The target is a copper metallochaperone from Oxalobacteraceae.

Target sequence: MSLRSASLFVCALALSISAQAHEYQLGKLHIGHPYARATVPGQPSGGAFLSIENTGQETDKLIDVSSPAAKSTEIHTMSMDDNIMKMRQVNDIELKPASKLDMTPGNGYHIMLIGLTQPLKAGDKFPLTLTFQKAGKIEVSVHVTDMSGKQGEATHQH

Starting minibinder sequence: SEAELRRTIRRLMRQVIDQFGIEPTPERAERVVDAVAERFRGEPLTIPIQFQIIETVALFLKGQ

Structure prediction before any mutation:
Amino acid sequence: MSLRSASLFVCALALSISAQAHEYQLGKLHIGHPYARATVPGQPSGGAFLSIENTGQETDKLIDVSSPAAKSTEIHTMSMDDNIMKMRQVNDIELKPASKLDMTPGNGYHIMLIGLTQPLKAGDKFPLTLTFQKAGKIEVSVHVTDMSGKQGEATHQH
Amino acid sequence: SEAELRRTIRRLMRQVIDQFGIEPTPERAERVVDAVAERFRGEPLTIPIQFQIIETVALFLKGQ
């Protein structure tokens, strides 16, 4: 009976890993669920999103983001001014005490991965290094999801 | 409609061009419109979706 094969054991292990949330702690900062959307053919850059909660009593700042997945990175923000959509690059994000920043597509802050070394495909992972003014540096693993966005456990074809 | 989607994409692309000083050739601009339209076809053109469109246009224009 070959149904006791060790290869089936490996497949079951991979399935359980895909359900895990990735959360990170750096001092008083809690960084949650870093993800990116899959790119379409001809898309040279990607967008990445995550959350940052400052549970401390001091203001900190996200002052740099970097990844070997792209030639450069930028932090962008979006706002509405007199019914005109504005998008601009910023040098940092202020993280006030007892606050939480949630990055989502088309809302507020996001990370641009400029000049990707290769397309982002659903299921891919790549490293992202965050540098904070006070808390220091942390490397997180970004998980690529399908084009539909932030659907963690839902299928993309619905 | 398809025409309304493409009109919206071109309007938002003009804003990205103006905000970042990135002028694509007419041929590249149309390729971006085509690619973005394919991604957002069928979506309601709500303000949140328009923010996602302008973000996506920027991802095409920056990093070519």

Nothing here has been measured at the bench: all structures and effects on binding are a model's predictions.

Mutant 1 changes arginine 39 to methionine, phenylalanine 51 to aspartate and glutamine 64 to arginine in the starting binder, the initial template. The modelled interaction gets much weaker, and the edits are dropped. In the template, Phe51 rests against the target's Met78, Ser79, Met80, Met85 and Gly106. The mutant cannot be placed reliably on the target. A charge among those methionines is a plausible cause, though the other edits may contribute.

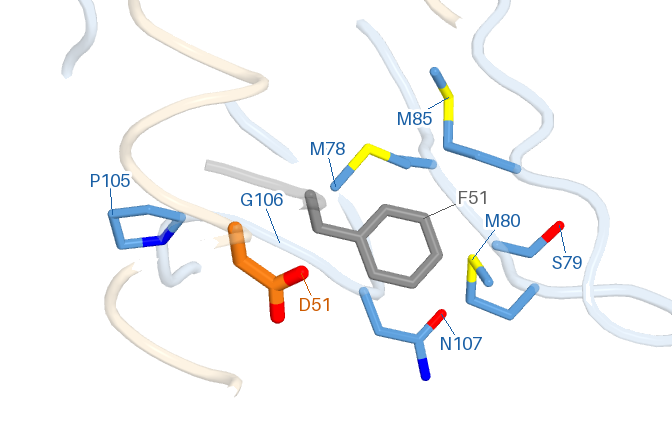
Phenylalanine 51 to aspartate near target Met78, Met80 and Met85, with the old side chain gray, the new one orange and target residues blue. Only one of the repeated predictions is pictured each time, with dashes for its possible hydrogen bonds; the text counts only contacts that most of the models share.

Mutant 2, glutamine 19 to methionine, leaves the modelled interaction about the same and is not kept. Gln19 hydrogen bonds to the backbone of target Met85 and Met87. Methionine instead lies against Met87, which loses its contact with binder Ala58. The new nonpolar contact may roughly offset these losses.

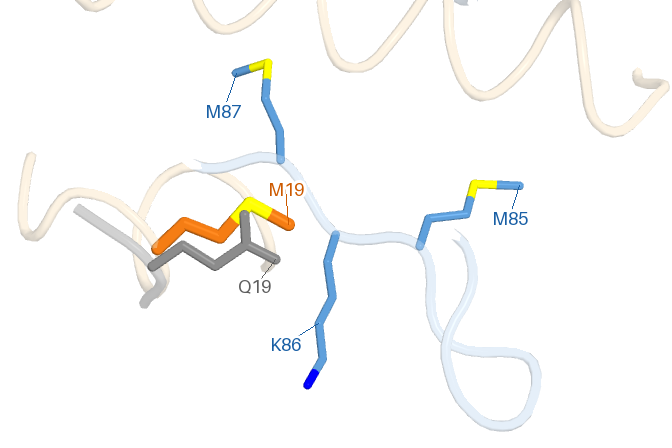
Glutamine 19 to methionine beside target Met85, Lys86 and Met87.

Mutant 3 combines leucine 12 to valine, glutamine 19 to arginine and isoleucine 47 to glutamate. The modelled interaction weakens, so the template stands. Arg19 keeps the backbone hydrogen bond to target Met87 but not to Met85. Ile47 lies against target Met80 and Met85, whereas Glu47 only grazes Met80. Binder Gln50 and Phe51 also lose Met85, although Gln15 gains it. Poorer coverage of these methionines may be responsible, but no edit is isolated.

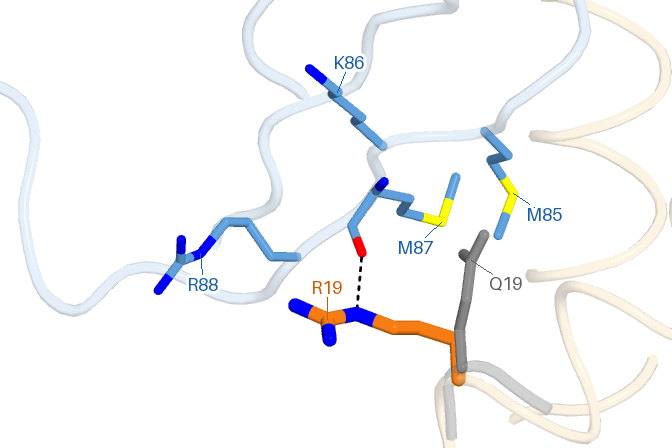
Glutamine 19 to arginine along target residues Met85 through Arg88.

With glutamine 15 to alanine, mutant 4 shows essentially no change in the modelled interaction and is set aside. Gln15 only brushes target Ile84 and Met85, and alanine makes no lasting contact, so there is probably little to lose. Contacts gained elsewhere, such as binder Ile54 with target Met78, bring no evident benefit.

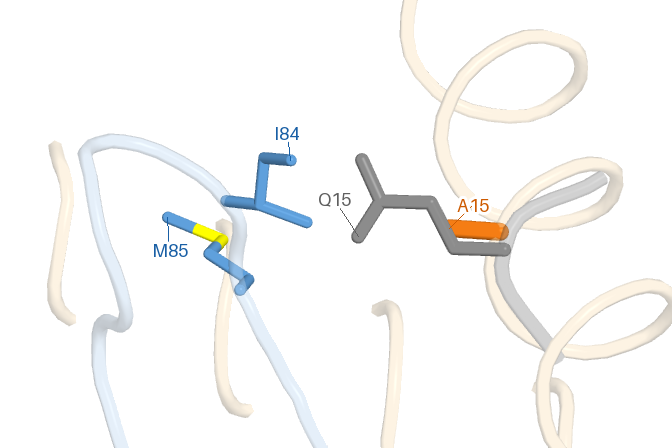
Glutamine 15 to alanine near target Ile84 and Met85.

Mutant 5 changes isoleucine 54 to methionine, and the modelled interaction gets stronger. On the binder's third helix, Ile54 scarcely reaches target Met78, Met85 and Met87. Met54 settles against the target strand at Met85, Lys86 and Met87, and binder Gln19 gains contact with Lys86. The longer, unbranched side chain probably spans a gap that isoleucine leaves open. This mutant becomes the template.

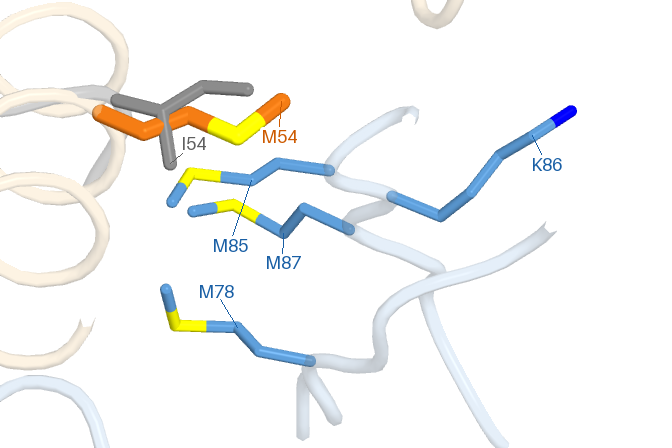
Isoleucine 54 to methionine with target Met78, Met85, Lys86 and Met87.

Mutant 6 carries glutamine 52 to aspartate, methionine 54 to leucine and lysine 62 to phenylalanine. Together they strengthen the modelled interaction, and all enter the template. Asp52 exchanges contact with target Pro105 for a salt bridge to Arg37, while Leu54 gains target Met78 and loses Lys86. Phe62, in the loop after the third helix, gives up lysine's salt bridge to target Glu74 but keeps the contacts with His76, Met112 and Ile114. A ring may suit that largely nonpolar patch, although the credit cannot be divided among the edits.

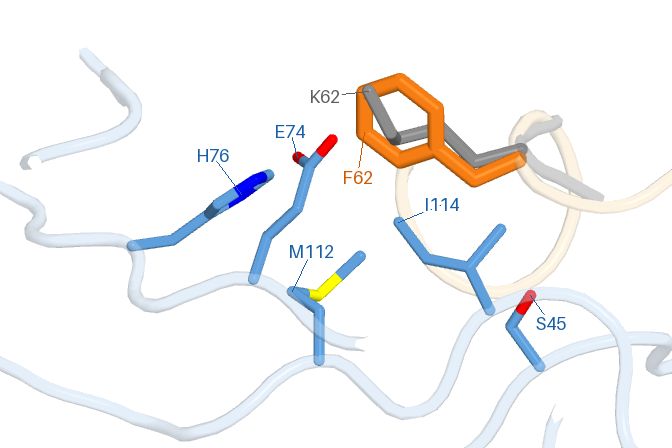
Lysine 62 to phenylalanine among target Glu74, His76, Met112 and Ile114.

In mutant 7, alanine 58 to leucine makes the modelled interaction much weaker and is discarded. Ala58 sits against target Met87. Leucine also reaches Met112, but binder Leu12 and Leu54 lose target Met85 and Met78, respectively, and binder Glu55 loses its hydrogen bond to the backbone of target Gly106. The added bulk seems to disturb the seating of the helix.

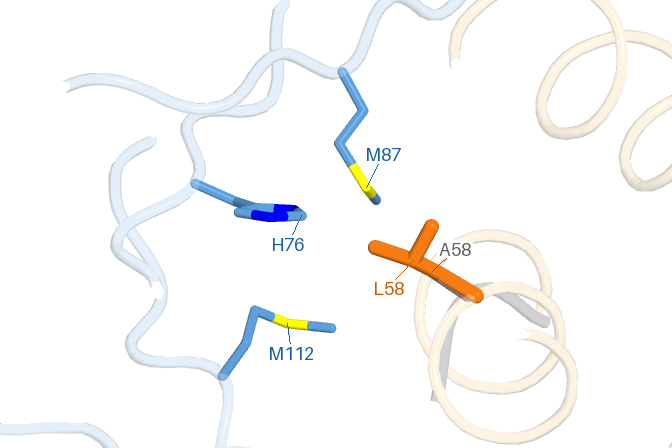
Alanine 58 to leucine facing target His76, Met87 and Met112.

Mutant 8 changes phenylalanine 62 to aspartate. A far weaker modelled interaction results, and the template keeps Phe62. The contacts with target His76, Met112 and Ile114 disappear, as does the hydrogen bond from this residue's backbone to target Ser45. Aspartate also puts a negative charge near target Glu74. Repulsion and lost nonpolar contact probably both matter, since phenylalanine and lysine each cover this patch without repelling that glutamate.

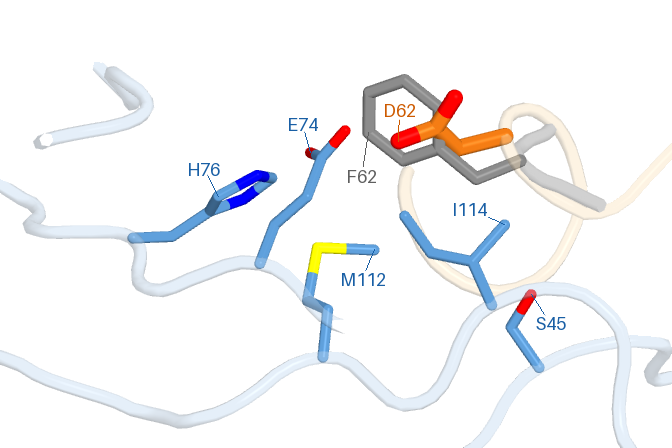
Phenylalanine 62 to aspartate with target Ser45, Glu74, His76, Met112 and Ile114.

Mutant 9 combines glutamine 19 to phenylalanine, phenylalanine 20 to serine and phenylalanine 51 to threonine. The modelled interaction weakens sharply, leaving the template as it is. No dependable bound arrangement emerges, so the new contacts are unknown. The edits remove the amide that bonds to the target backbone, the ring against target His76, Met87 and Arg88, and the ring over target Met78, Met80 and Met85. Any of these losses could matter.

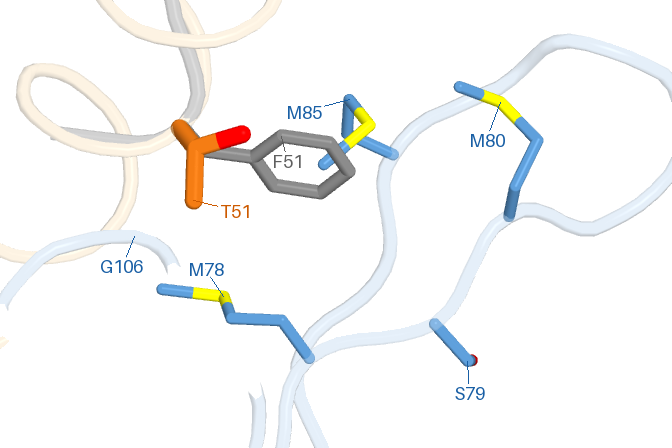
Phenylalanine 51 to threonine near target Met78, Met80, Met85 and Gly106.

Mutant 10 changes aspartate 52 to glutamine, leucine 54 to methionine and glutamate 55 to leucine. The modelled interaction grows stronger, making this the template. Gln52 trades the salt bridge with target Arg37 for contact with Pro105, and Met54 regains target Lys86. Leu55 loses glutamate's hydrogen bond to target Gly106 but retains Phe49, Met78 and His110 and adds Pro105. Leucine plausibly suits this mostly nonpolar site because it avoids burying a charge, though it is not tested alone.

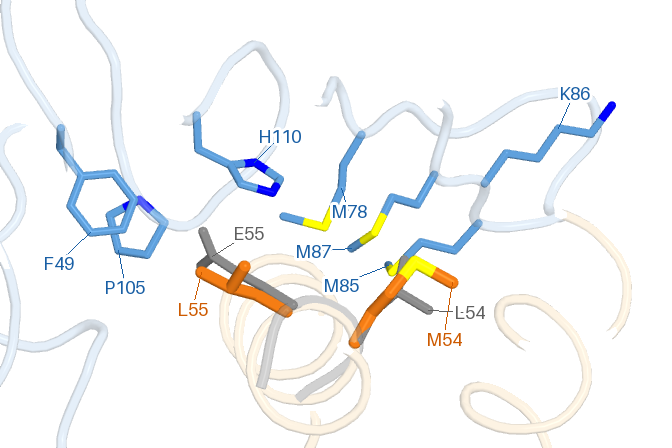
Glutamate 55 to leucine and leucine 54 to methionine with target Phe49, Met78, Met85, Met87, Pro105 and His110.

Leucine 59 to methionine, phenylalanine 62 to tryptophan and glutamine 64 to glycine give mutant 11 a much weaker modelled interaction, and none is retained. Met59 preserves the backbone hydrogen bond with target Ser45 but loses Gly47. Trp62 contacts target Met87 in place of Met112, and Gly64 hardly reaches target Pro44, which Gln64 lies against. These modest shifts do not readily explain so large an effect.

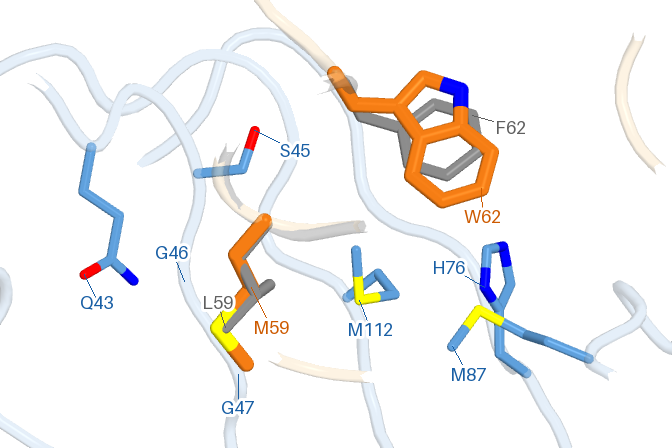
Leucine 59 to methionine and phenylalanine 62 to tryptophan with target Ser45, Gly47, His76, Met87 and Met112.

Mutant 12, alanine 58 to tyrosine, greatly weakens the modelled interaction, so Ala58 stays. Tyrosine adds target His76 and Met112 to the contact with Met87. Despite gains elsewhere, binder Leu12, Phe20 and Met54 lose target Met85, Arg88 and Lys86, respectively. As with leucine, a larger residue touches more of the target yet apparently crowds the interface.

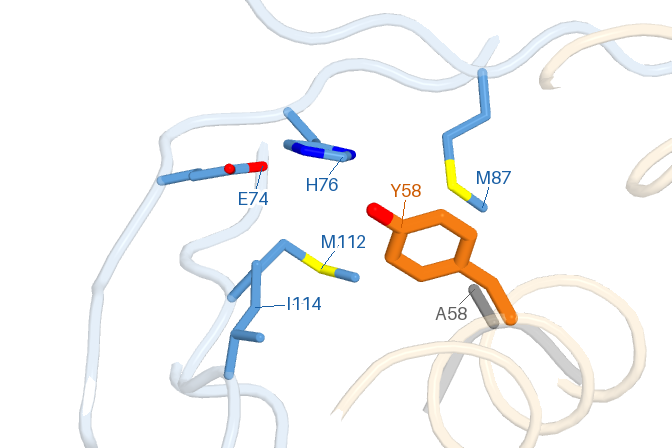
Alanine 58 to tyrosine facing target His76, Met87 and Met112.

Mutant 13 applies glutamine 15 to alanine to the current template. The modelled interaction holds roughly steady, and the edit is not adopted. Glutamine skims target Ile84 and Met85, and alanine skims only Met85, again suggesting a peripheral position.

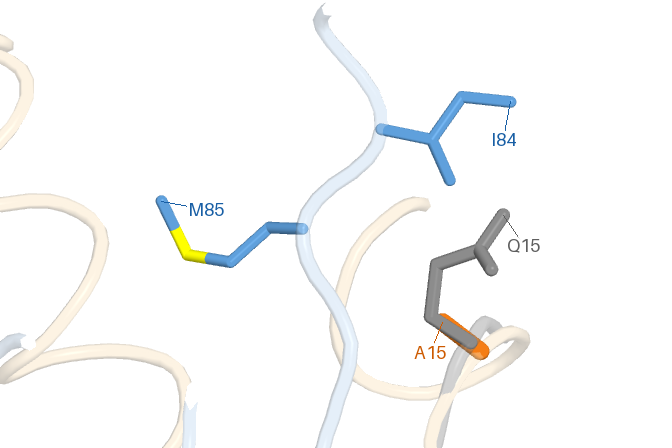
Glutamine 15 to alanine beside target Ile84 and Met85.

In mutant 14, glutamine 50 to leucine yields a weaker modelled interaction and is dropped. Either side chain rests on target Met85, and the only contact lost is between binder Phe51 and target Asn107. The contacts offer no clear explanation.

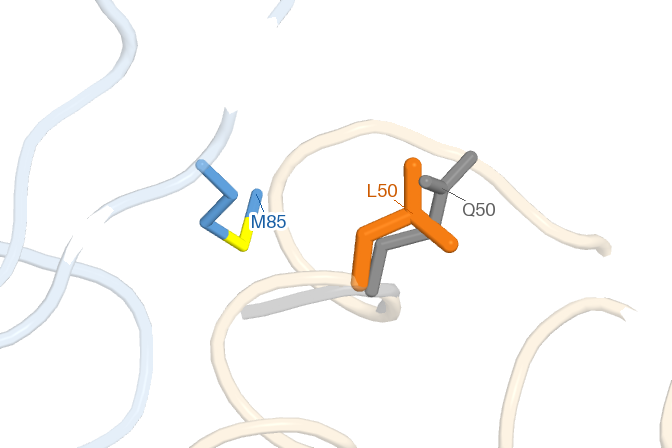
Glutamine 50 to leucine next to target Met85.

Mutant 15 carries leucine 12 to methionine, glutamine 15 to tyrosine and phenylalanine 51 to isoleucine. The modelled interaction gets weaker, and the template is unchanged. Met12 still meets target Met85, while Tyr15 reaches target Lys86 and Met87 and hydrogen bonds to the latter's backbone. However, Ile51 loses target Ser79, and binder Phe20, Gln50 and Met54 lose target Arg88, Met85 and Lys86, respectively. The missing ring at position 51, or displacement of neighbours by tyrosine, may outweigh the gains.

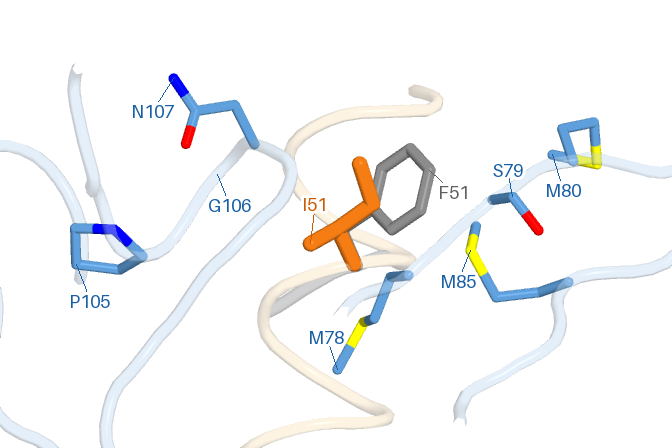
Phenylalanine 51 to isoleucine near target Met78, Ser79, Met85, Gly106 and Asn107.

Mutant 16 changes glutamine 19 to tryptophan, phenylalanine 51 to serine and phenylalanine 60 to leucine. Its modelled interaction is far weaker, and it is not kept. Trp19 adds contact with target Arg88, but Ser51 loses target Met78, Ser79 and Asn107, and Leu60 loses target Val40 and Gly42. Shrinking both aromatic residues of the third helix is a likely cause, though no edit can be singled out.

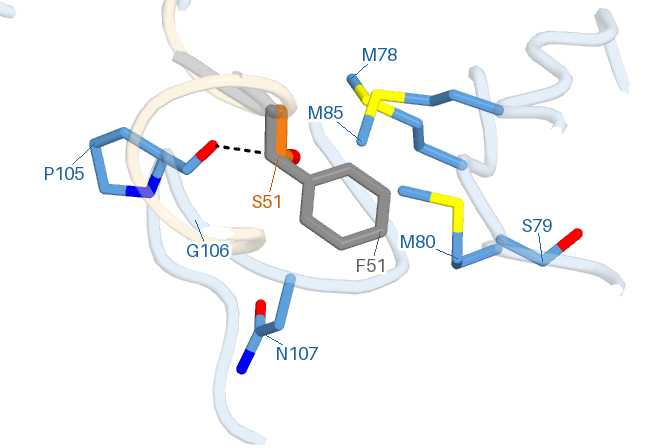
Phenylalanine 51 to serine near target Met78, Ser79, Met85, Gly106 and Asn107.

The best design overall is mutant 10, whose modelled interaction is much stronger than that of the starting binder. Its net edits are isoleucine 54 to methionine, glutamate 55 to leucine and lysine 62 to phenylalanine.

Final sequence: SEAELRRTIRRLMRQVIDQFGIEPTPERAERVVDAVAERFRGEPLTIPIQFQIMLTVALFLFGQ

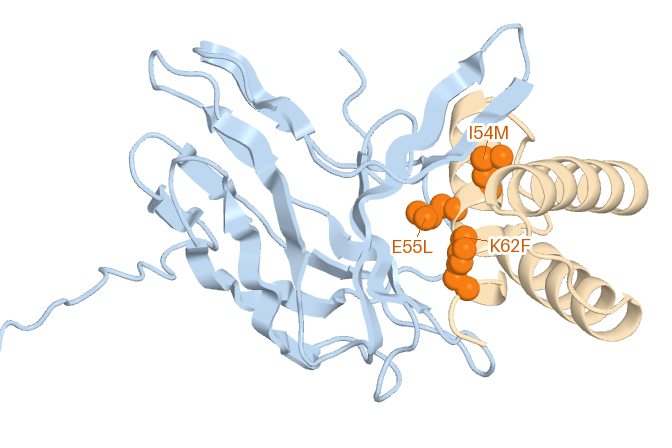
The final complex, with the target pale blue, the binder pale orange and side chains that differ from the start as orange spheres.

The predictions favor a nonpolar binder face fitted to the target's methionine-rich strands. On the third helix, this means an aromatic ring at position 51 over target Met78 and Met85, methionine or perhaps leucine at 54 against target Met85 and Met87, and leucine at 55 beside target Phe49 and His110. Binder Leu59 and Phe60 cover the target stretch from Val40 to Gly47, and binder Phe62 covers target His76, Met112 and Ile114. From the first helix, Gln19 and Phe20 meet the strand around target Met87, with methionine tolerated at 19. The preferences at binder positions 20, 51, 55, 59 and 60 rest only on combined edits.

The clearest predicted penalties from single edits come from bulk at binder position 58, which is best left as alanine, and from aspartate at 62, near target Glu74. Extra hydrophobicity is not favored everywhere, since position 50 fares better as glutamine than as leucine.